Mutations in an antibody Fv modelled against a flavodoxin-like protein

The target was a flavodoxin-like fold domain-containing protein from the Terrabacteria group, possibly a single domain of it.

Target sequence: MTTTVLVFHPDISTSRVNAALAKAAEATTGVEVRDLYKLYPDFTIDIGTEQKTLEAADRIVFQFPMYWYSTPPLLKKWQDDVLTYGWAYGSTGKALNGKELGIAVSPGSPGEKYQRDGSYHYTVTELLRPLQAVSNLIGTRYVTPFITAGSMSLGTDDLTAQAAAYQTWLTSELGTVGELE

Starting Fv, with heavy (H:) and light (L:) chains each numbered sequentially: VH: QVQLVQSGGEVKKPGASVKVSCKASGYTFTYHNISWVRQAPGQGLEWMGWIDPNSGVTNYEQKFQGRVTMTTDTSTGTAYMELRSLTSDDTAVYYCAREEIDSDSPYKIRALGVWGQGTTVTVSS VL: DIQLTQSPDSLAVSLGERATINCKSSQSLDDDEYGISLLAWYQQKPGQPPKLLIYWGSIRASGVPDRFSGSGSGTDFTLTISSLQAEDVAVYYCQQDKNDTLTFGGGTKVDIK

The predicted pose of the binder on its target:
């Protein structure tokens, strides 16, 4: 199984959590890591290269910090440019059918904020629904997300444990997420 | 490598002004606020203010309002602090320091992770 | 205005023993929205600029040894050096940044007993 991690972080050099996760991913056999903001700092995406990269992967992972309950902007741009009609979707668009889509997201606030009865009123899984909808359209299996909540307050020992858990999540068999969970 | 290199020491008379420069390198200058902190001989650290190089917005400690001006030149990556109407109480080492950021979240770190070497200003008659 | 009071003013600790430095704020430094405290710790050796050790109450800055830890919340904060080394002889400062202004504590001098 080949896992390709697409990191959508505007400046990994000033990241504590996303840098640790990306480093752990790079150290994992069978995992390729691509830094999309480094490759495309001007938001001009090489669609052909991205499509070839996805075709070679069995599991595609979007890794990003949660900004404004959502993704950093390059991830949206990447989806708009790369997931073309007739390749990713449409009656002839089957290039990604049967591949897995995983989300590795790091929200800054404590996990209890991201509860239906918490101050933010939505779980992280609920906030990721637009990406699950994309997964459904392009025919990928939407696997259980890897969530690192409380990233602003996560201590060194907990971050080390989370990075080890990420290596396992990247390479092991994973269940899926129901659309109402 | 990230560093801040300050201008050399100065001797001034009371009533004069001093302008200290702080040349930044190794990072994107406009992404980080610059604070100025001074330390009188044998004393603790005293924050003077910060400047946001992206917007030019400043925030001065009340004690220095009206006497201090902080500026930046983004084309050279240089911050400046000018202190006017000097007295002997202004004799100190003056540091520039860069605020850290955590790009995993929108929240700013107001902690100072990179410091210049310090500029000694001596005010004597 | 937020005032920071450090204690003790100085302490002497045997090599390999634990050093504990306290910082008390006149107001709470907690940011409950993000689960952090707006407090940092610095080390300053003679003739050198300060060096950041801890920010947000308990997060170690890059390259800082594991023997340094920050703890506390609200108005009461502690810097702990779990096993004092010779190179840890310095003055230690706390700093708050609530309300976009910065205030330093008065400093705590740490020496080897």
């Amino acid at each position: 199984m080949t896992t390709t991690v697409l990191v959508f972080h505007p400046d990994i050099s000033t990241s504590r959590v996303n840098a640790a996760l990306a480093k752990a991913a790079e150290a994992t056999t069978g995992v390729e890591v691509r830094d999309l903001y480094k490759l495309y700092p001007d938001f001009t995406i090489d669609i052909g290269t991205e499509q070839k990269t996805l075709e070679a992967a069995d599991r595609i992972v979007f890794q990003f910090p949660m900004y404004w309950y959502s993704t950093p902007p390059l991830l949206k741009k990447w989806q708009d440019d790369v997931l073309t009609y007739g390749w990713a979707y449409g009656s002839t668009g089957k290039a990604l059918n049967g591949k897995e889509l995983g989300i590795a997201v790091s929200p800054g606030s404590p996990g209890e904020k991201y509860q239906r009865d918490g101050s933010y009123h939505y779980t992280v899984t609920e906030l990721l629904r637009p990406l699950q909808a994309v997964s459904n359209l392009i025919g990928t299996r939407y696997v259980t997300p890897f969530i690192t909540a409380g990233s602003m307050s996560l201590g060194t020992d907990d971050l080390t444990a989370q990075a080890a858990a990420y290596q396992t999540w990247l390479t092991s068999e994973l269940g899926t997420v129901g659309e109402l969970e | 490598q990230v560093q801040l290199v300050q201008s050399g020491g100065e001797v001034k008379k009371p009533g004069a002004s001093v302008k200290v420069s702080c040349k930044a390198s190794g990072y994107t200058f406009t992404y980080h606020n610059i604070s100025w902190v001074r330390q009188a001989p044998g004393q603790g650290l005293e924050w003077m203010g910060w400047i946001d190089p992206n917007s030019g917005v400043t925030n001065y400690e009340q004690k220095f309002q009206g006497r201090v001006t902080m500026t930046t030149d983004t084309s050279t990556g240089t911050a400046y602090m000018e202190l006017r109407s000097l007295t002997s109480d202004d004799t100190a080492v003056y540091y520039c320091a860069r605020e850290e950021i955590d790009s995993d979240s929108p929240y700013k770190i107001r902690a100072l992770g990179v410091w210049g070497q310090g500029t000694t200003v001596t005010v004597s008659s | 205005d937020i005032q920071l009071t450090q204690s003790p003013d100085s302490l002497a600790v045997s090599l390999g023993e634990r050093a504990t430095i306290n910082c008390k704020s006149s107001q709470s430094l907690d940011d409950d929205e993000y689960g952090i405290s707006l407090l940092a710790w610095y080390q300053q050796k003679p003739g050198q600029p300060p060096k950041l050790l801890i920010y947000w109450g308990s997060i170690r800055a890059s390259g800082v040894p594991d023997r340094f830890s920050g703890s506390g919340s609200g108005t009461d904060f502690t810097l702990t050096i779990s096993s004092l080394q010779a190179e840890d002889v310095a003055v230690y400062y706390c700093q708050q940044d609530k309300n976009d202004t910065l205030t330093f504590g008065g400093g705590t001098k740490v020496d080897i007993k």

All structures and statements about binding are predictions, and none was tested by experiment.

The first step, H:Arg110Lys, was predicted to bind more tightly than the starting design and became the reference. Neither side chain at this CDR-H3 position made steady contact with the target, and H:Ser103 lost a backbone hydrogen bond to target Thr14, so the contacts did not explain the gain.

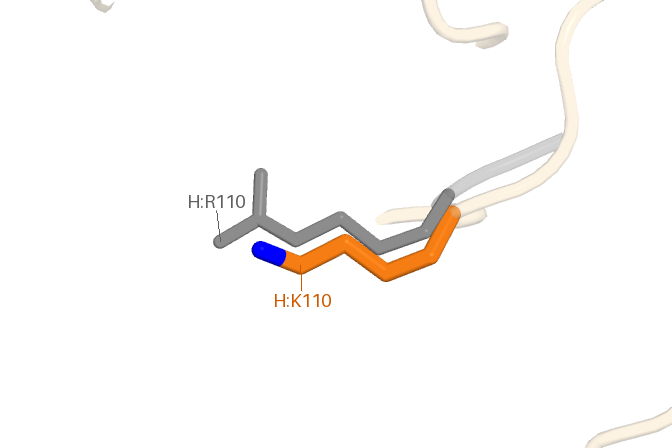
H:Arg110Lys, with no target residue close enough to draw; close-ups show the old side chain in gray, the new in orange and target residues in blue. In every panel, a dashed line is a polar contact in that particular model; only those that persist from model to model count as bonds in the text.

H:Ser103Gly/L:Gly35Arg gave a predicted loss. In CDR-H3, the serine had hydrogen-bonded to target His9, Thr14 and the Asp11 backbone, whereas glycine kept only the main-chain bonds to target His9 and Tyr67. In CDR-L1, L:Arg35 packed against target Pro110 and formed a salt bridge with Glu112. Losing the hydroxyl may have outweighed these additions, although neither mutation was tried alone.

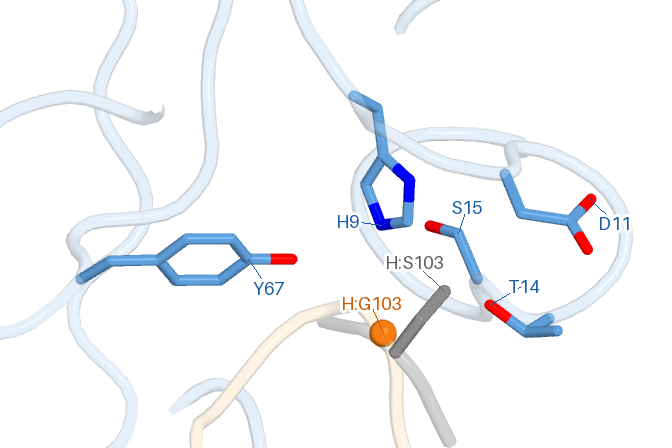
H:Ser103Gly beside target His9, Asp11, Thr14, Ser15 and Tyr67.

H:Asp104Thr was predicted to bind far more weakly, and no reliable complex emerged. This CDR-H3 aspartate had hydrogen-bonded to target His9, Ser15 and Asn18 and to the backbone of Arg16, Val17 and Asn18, at the start of a helix. Exposed amide groups at a helix start suit a negative charge, which the neutral, branched threonine could not supply.

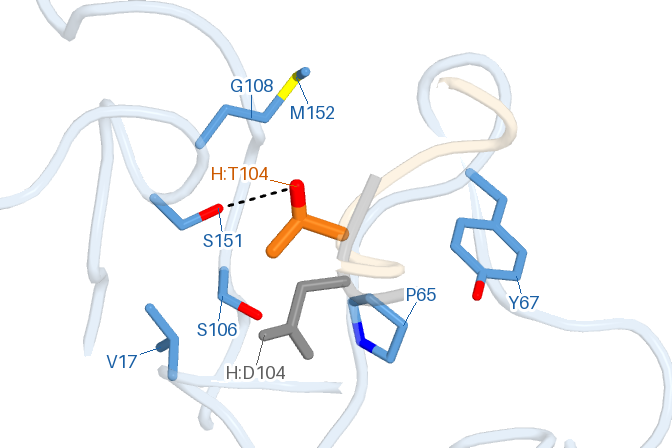
H:Asp104Thr with target Val17, Pro65, Tyr67, Ser151 and Met152.

The calculation strongly disfavored L:Ile36Val/L:Arg60Tyr, which could not be placed on the target with confidence. L:Ile36 of CDR-L1 had rested against target Met152 and Ser153, while L:Arg60 of CDR-L2 only grazed Thr156. The shorter valine may have loosened the packing, but the tyrosine could also have been responsible.

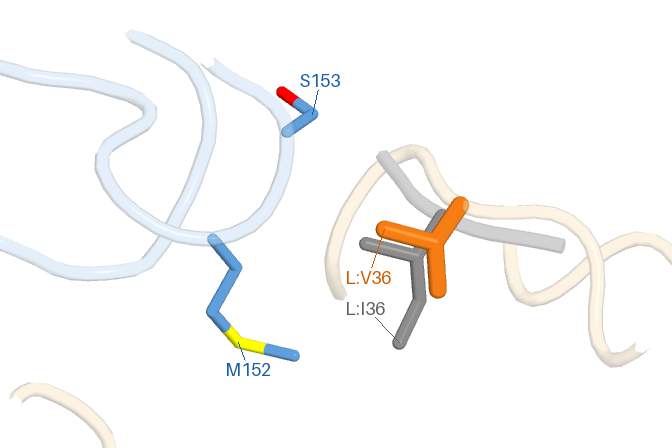
L:Ile36Val next to target Met152 and Ser153.

H:Asp102Gln/H:Asp104Lys brought a large predicted loss and left the binding mode uncertain. H:Asp102 had been marginal to the interface, near target Thr14 and Arg16. The likelier cause was H:Lys104, which offered a long, positive side chain to a site rich in hydrogen-bond donors.

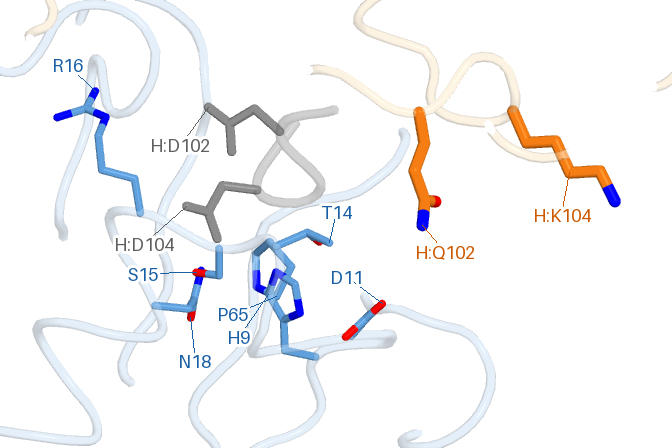
H:Asp102Gln/H:Asp104Lys laid onto the earlier design's pose, with target His9, Thr14, Ser15, Arg16 and Asn18.

H:Asp104Asn was predicted to destabilize the complex severely, again without a dependable pose. Asparagine nearly matches aspartate in shape, but it has no charge and replaces one accepting oxygen with a donating NH2 group. This step suggested that the target's helix start needed the carboxylate itself.

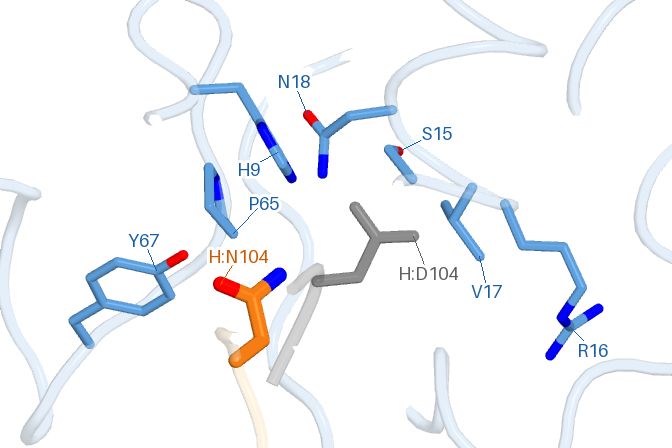
H:Asp104Asn laid onto the earlier design's pose, among target His9, Ser15, Arg16, Val17 and Asn18.

L:Tyr34Phe left predicted binding essentially unchanged, and the reference was retained. Both rings packed against target Met152 from CDR-L1, implying that the hydroxyl contributed little. Elsewhere, H:Ser103 exchanged a hydrogen bond to the target's Asp11 backbone for one to that of Thr14.

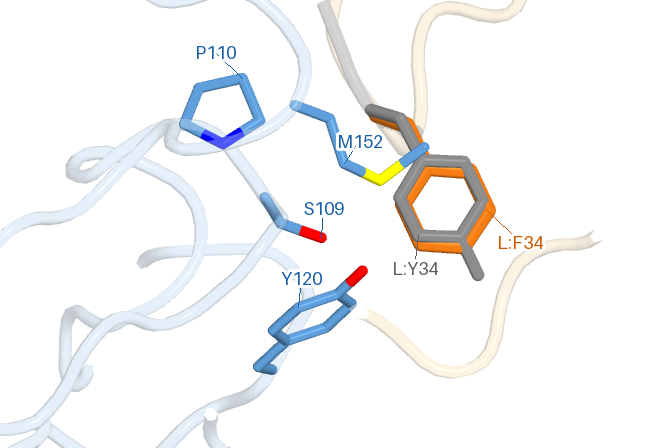
L:Tyr34Phe with target Ser109, Pro110, Tyr120 and Met152.

H:Ser103Asn/L:Ile36Leu was predicted to bind much more weakly, and its placement was unresolved. Asparagine may have been too large for the serine's niche by target His9 and Thr14, and leucine, branching differently from isoleucine, may have fitted Met152 and Ser153 less well. The two effects could not be separated.

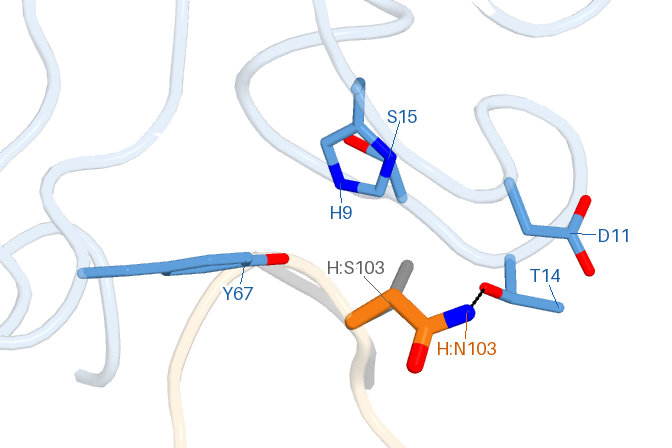
H:Ser103Asn near target His9, Asp11, Thr14, Ser15 and Tyr67.

For L:Asp32Tyr/L:Tyr55Gln the predicted loss was also large, with no trustworthy model of the complex. L:Asp32 of CDR-L1 had used its backbone to hydrogen-bond to target Lys113, and the framework residue L:Tyr55 had only brushed Arg16. Such light contacts did not readily explain the result, though a changed loop shape or the loss of negative charge near the lysine may have contributed.

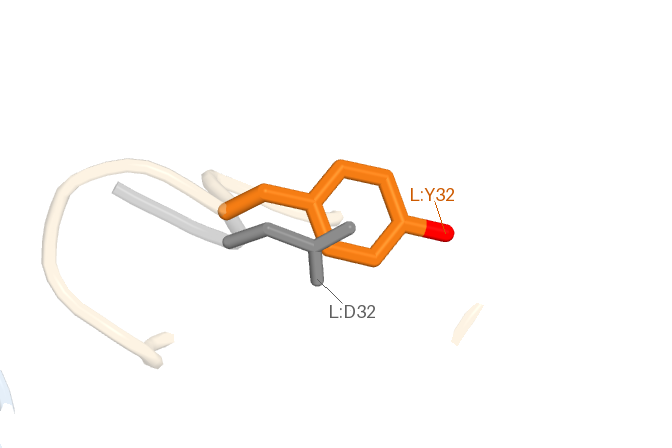
L:Asp32Tyr, with no target residue near enough to be drawn.

L:Tyr34Arg/L:Gly35Thr was heavily disfavored by the calculation and yielded no credible pose. Unlike phenylalanine, arginine removed the aromatic ring lying against target Met152. L:Gly35 had scarcely reached target Pro110 and Ser153, but threonine there may have restricted the CDR-L1 backbone.

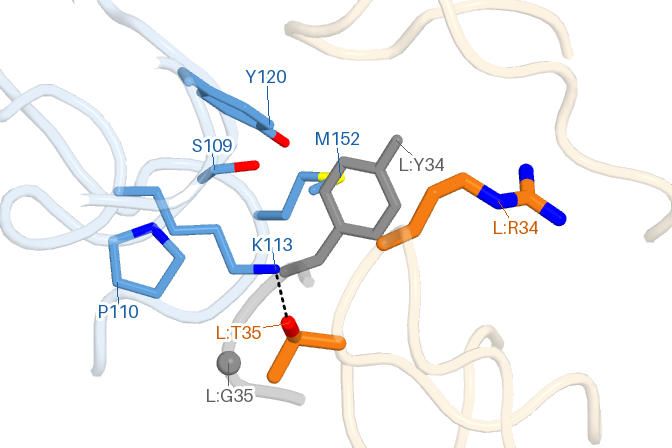
L:Tyr34Arg/L:Gly35Thr with target Pro110, Lys113, Tyr120 and Met152.

H:Ser105Ala/H:Pro106Lys produced a predicted gain, and both CDR-H3 mutations entered the reference. Alanine kept the serine's packing on target Met152, while lysine lay against Tyr67, where proline had made no steady contact. H:Ser103 lost its hydrogen bonds to target His9 but gained packing and backbone bonds at Thr14. A less polar neighbor for the methionine, the new tyrosine contact or a more adaptable loop could each have helped.

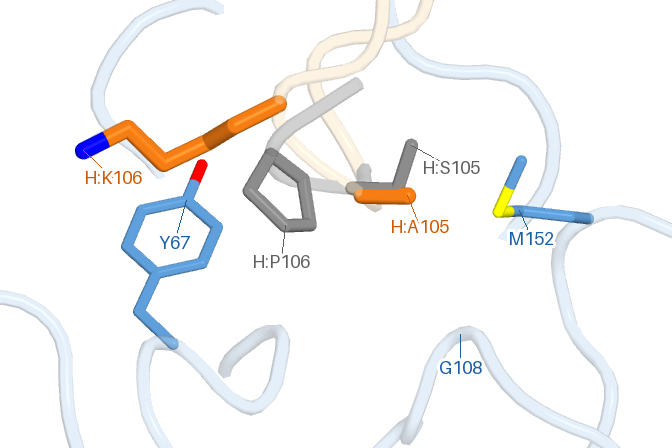
H:Ser105Ala/H:Pro106Lys beside target Tyr67, Gly108 and Met152.

H:Tyr31His/L:Tyr55His was predicted to stabilize the complex and was carried forward into the reference. Position H:31, in CDR-H1, had no persistent target contact before or after, and L:His55 gave up the tyrosine's faint contact with target Arg16. The only addition was packing of H:Ser103 against target Asp11, so any benefit was probably indirect.

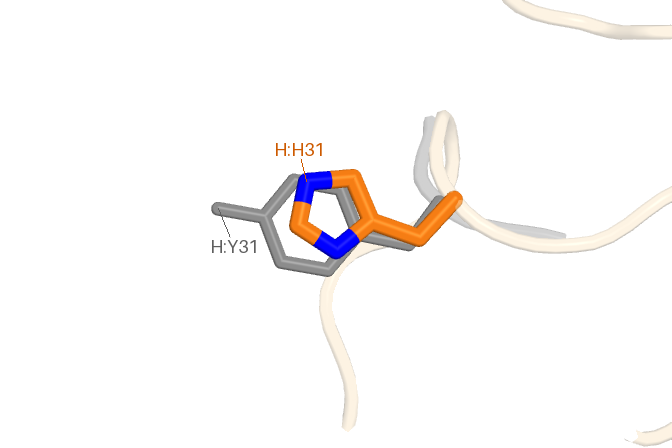
H:Tyr31His, with no target residue within drawing range.

H:Lys106Val/L:Asp32Asn was predicted to bind far more weakly. Valine still packed on target Tyr67, and L:Asn32, like the aspartate in this reference, only skimmed Lys113. However, H:Ser103 lost its packing on target Asp11 and a backbone bond to Thr14. The branched valine may have shifted CDR-H3, or the charge at L:32 may have mattered; the contacts hardly accounted for so large a loss.

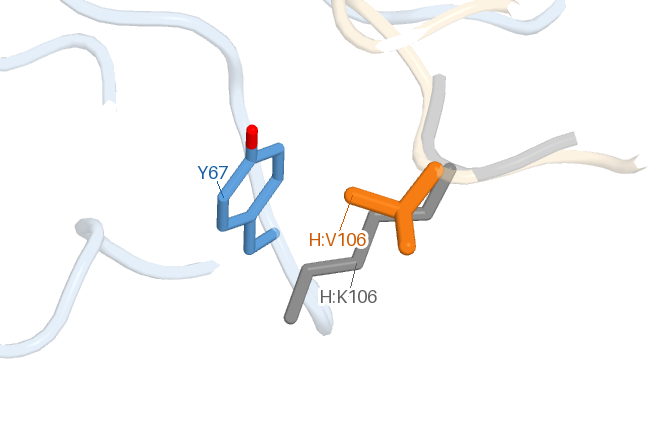
H:Lys106Val against target Tyr67.

The calculation sharply disfavored H:Asp104Thr/L:Trp56Ile and found no convincing arrangement for it. The threonine, already a large predicted loss by itself, again removed the carboxylate from the target's helix start. The cost of taking the CDR-L2 tryptophan off target Met152 therefore remained unknown.

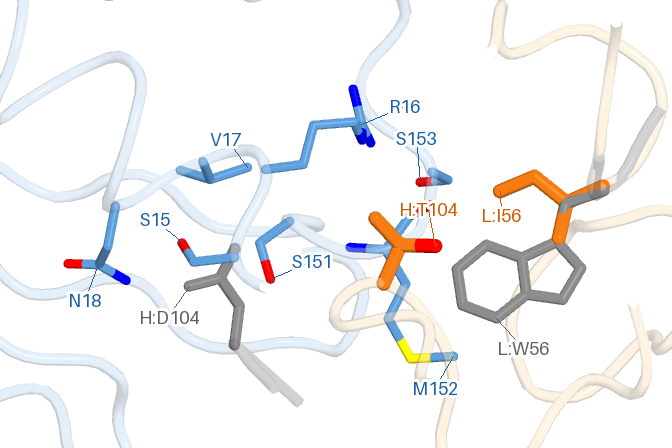
H:Asp104Thr/L:Trp56Ile laid onto the earlier design's pose, with target Ser15, Arg16, Val17, Asn18, Met152 and Ser153.

H:Asp104Leu/L:Tyr34Asp was predicted to destabilize the complex greatly, leaving its geometry in doubt. Leucine's side chain could accept none of the aspartate's hydrogen bonds, while L:Asp34 put a charge where a ring had covered target Met152. Both mutations plausibly mismatched their surroundings.

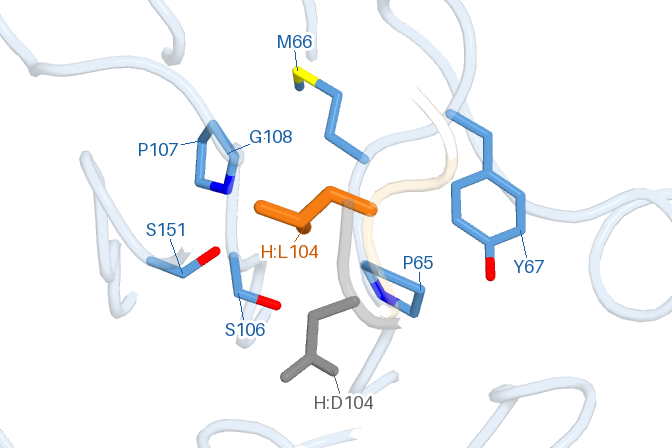
H:Asp104Leu with target Pro65, Met66, Tyr67, Gly108 and Ser151.

H:Ile101Leu/H:Ala105Val resulted in a predicted loss and was not kept. Isoleucine had packed on target Thr14, which leucine hardly reached, and valine preserved the contact with Met152. H:Ser103 regained a backbone bond to target His9 but stopped packing on Asp11. Poorer coverage of the threonine, or crowding by valine, may have displaced CDR-H3.

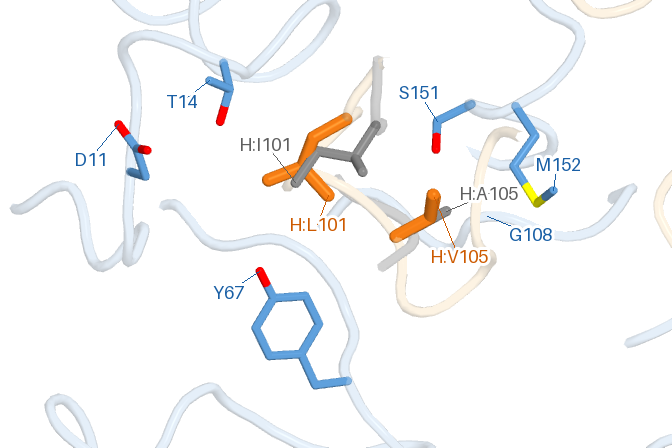
H:Ile101Leu/H:Ala105Val with target Asp11, Thr14, Tyr67 and Met152.

The best design overall carried H:Tyr31His/H:Ser105Ala/H:Pro106Lys/H:Arg110Lys/L:Tyr55His. It was predicted to bind much more tightly than the starting Fv, with a confidently modelled interface.

Final sequence: VH: QVQLVQSGGEVKKPGASVKVSCKASGYTFTHHNISWVRQAPGQGLEWMGWIDPNSGVTNYEQKFQGRVTMTTDTSTGTAYMELRSLTSDDTAVYYCAREEIDSDAKYKIKALGVWGQGTTVTVSS VL: DIQLTQSPDSLAVSLGERATINCKSSQSLDDDEYGISLLAWYQQKPGQPPKLLIHWGSIRASGVPDRFSGSGSGTDFTLTISSLQAEDVAVYYCQQDKNDTLTFGGGTKVDIK

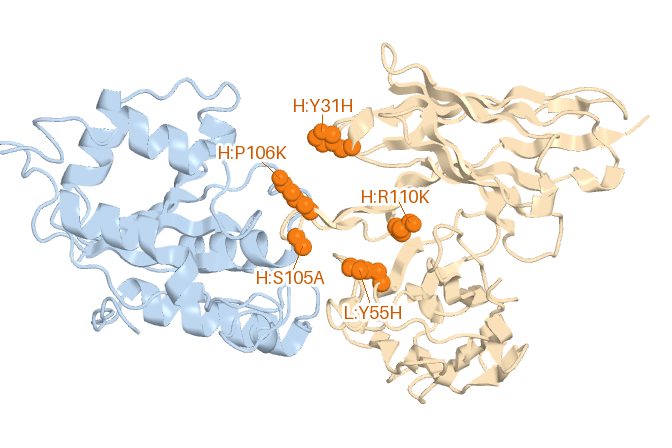
The whole final complex, with the target pale blue, the binder pale orange and side chains that differ from the start as orange spheres.

Above all, the predictions favored aspartate at H:104, bonded to target His9 and the stretch from Ser15 to Asn18. Every replacement there, even asparagine, came with a large predicted loss. Beside it, they favored a small hydroxyl side chain at H:103 and isoleucine at H:101 against target Thr14, with lysine at H:106 along Tyr67, although these preferences rested on paired mutations.

Around target Met152, the favored designs offered a largely nonpolar surface: a small residue at H:105, tyrosine or phenylalanine at L:34, and H:Tyr107, L:Ile36 and L:Trp56. At the edges, L:Ile59 packed on target Arg16 and Ser153, and L:Glu33 paired with Lys113 and Tyr120, though neither was varied. The calculations argued chiefly against removing the H:104 carboxylate and, less conclusively, against charge at L:34, loss of L:Asp32 and reshaping of the isoleucines at H:101 and L:36.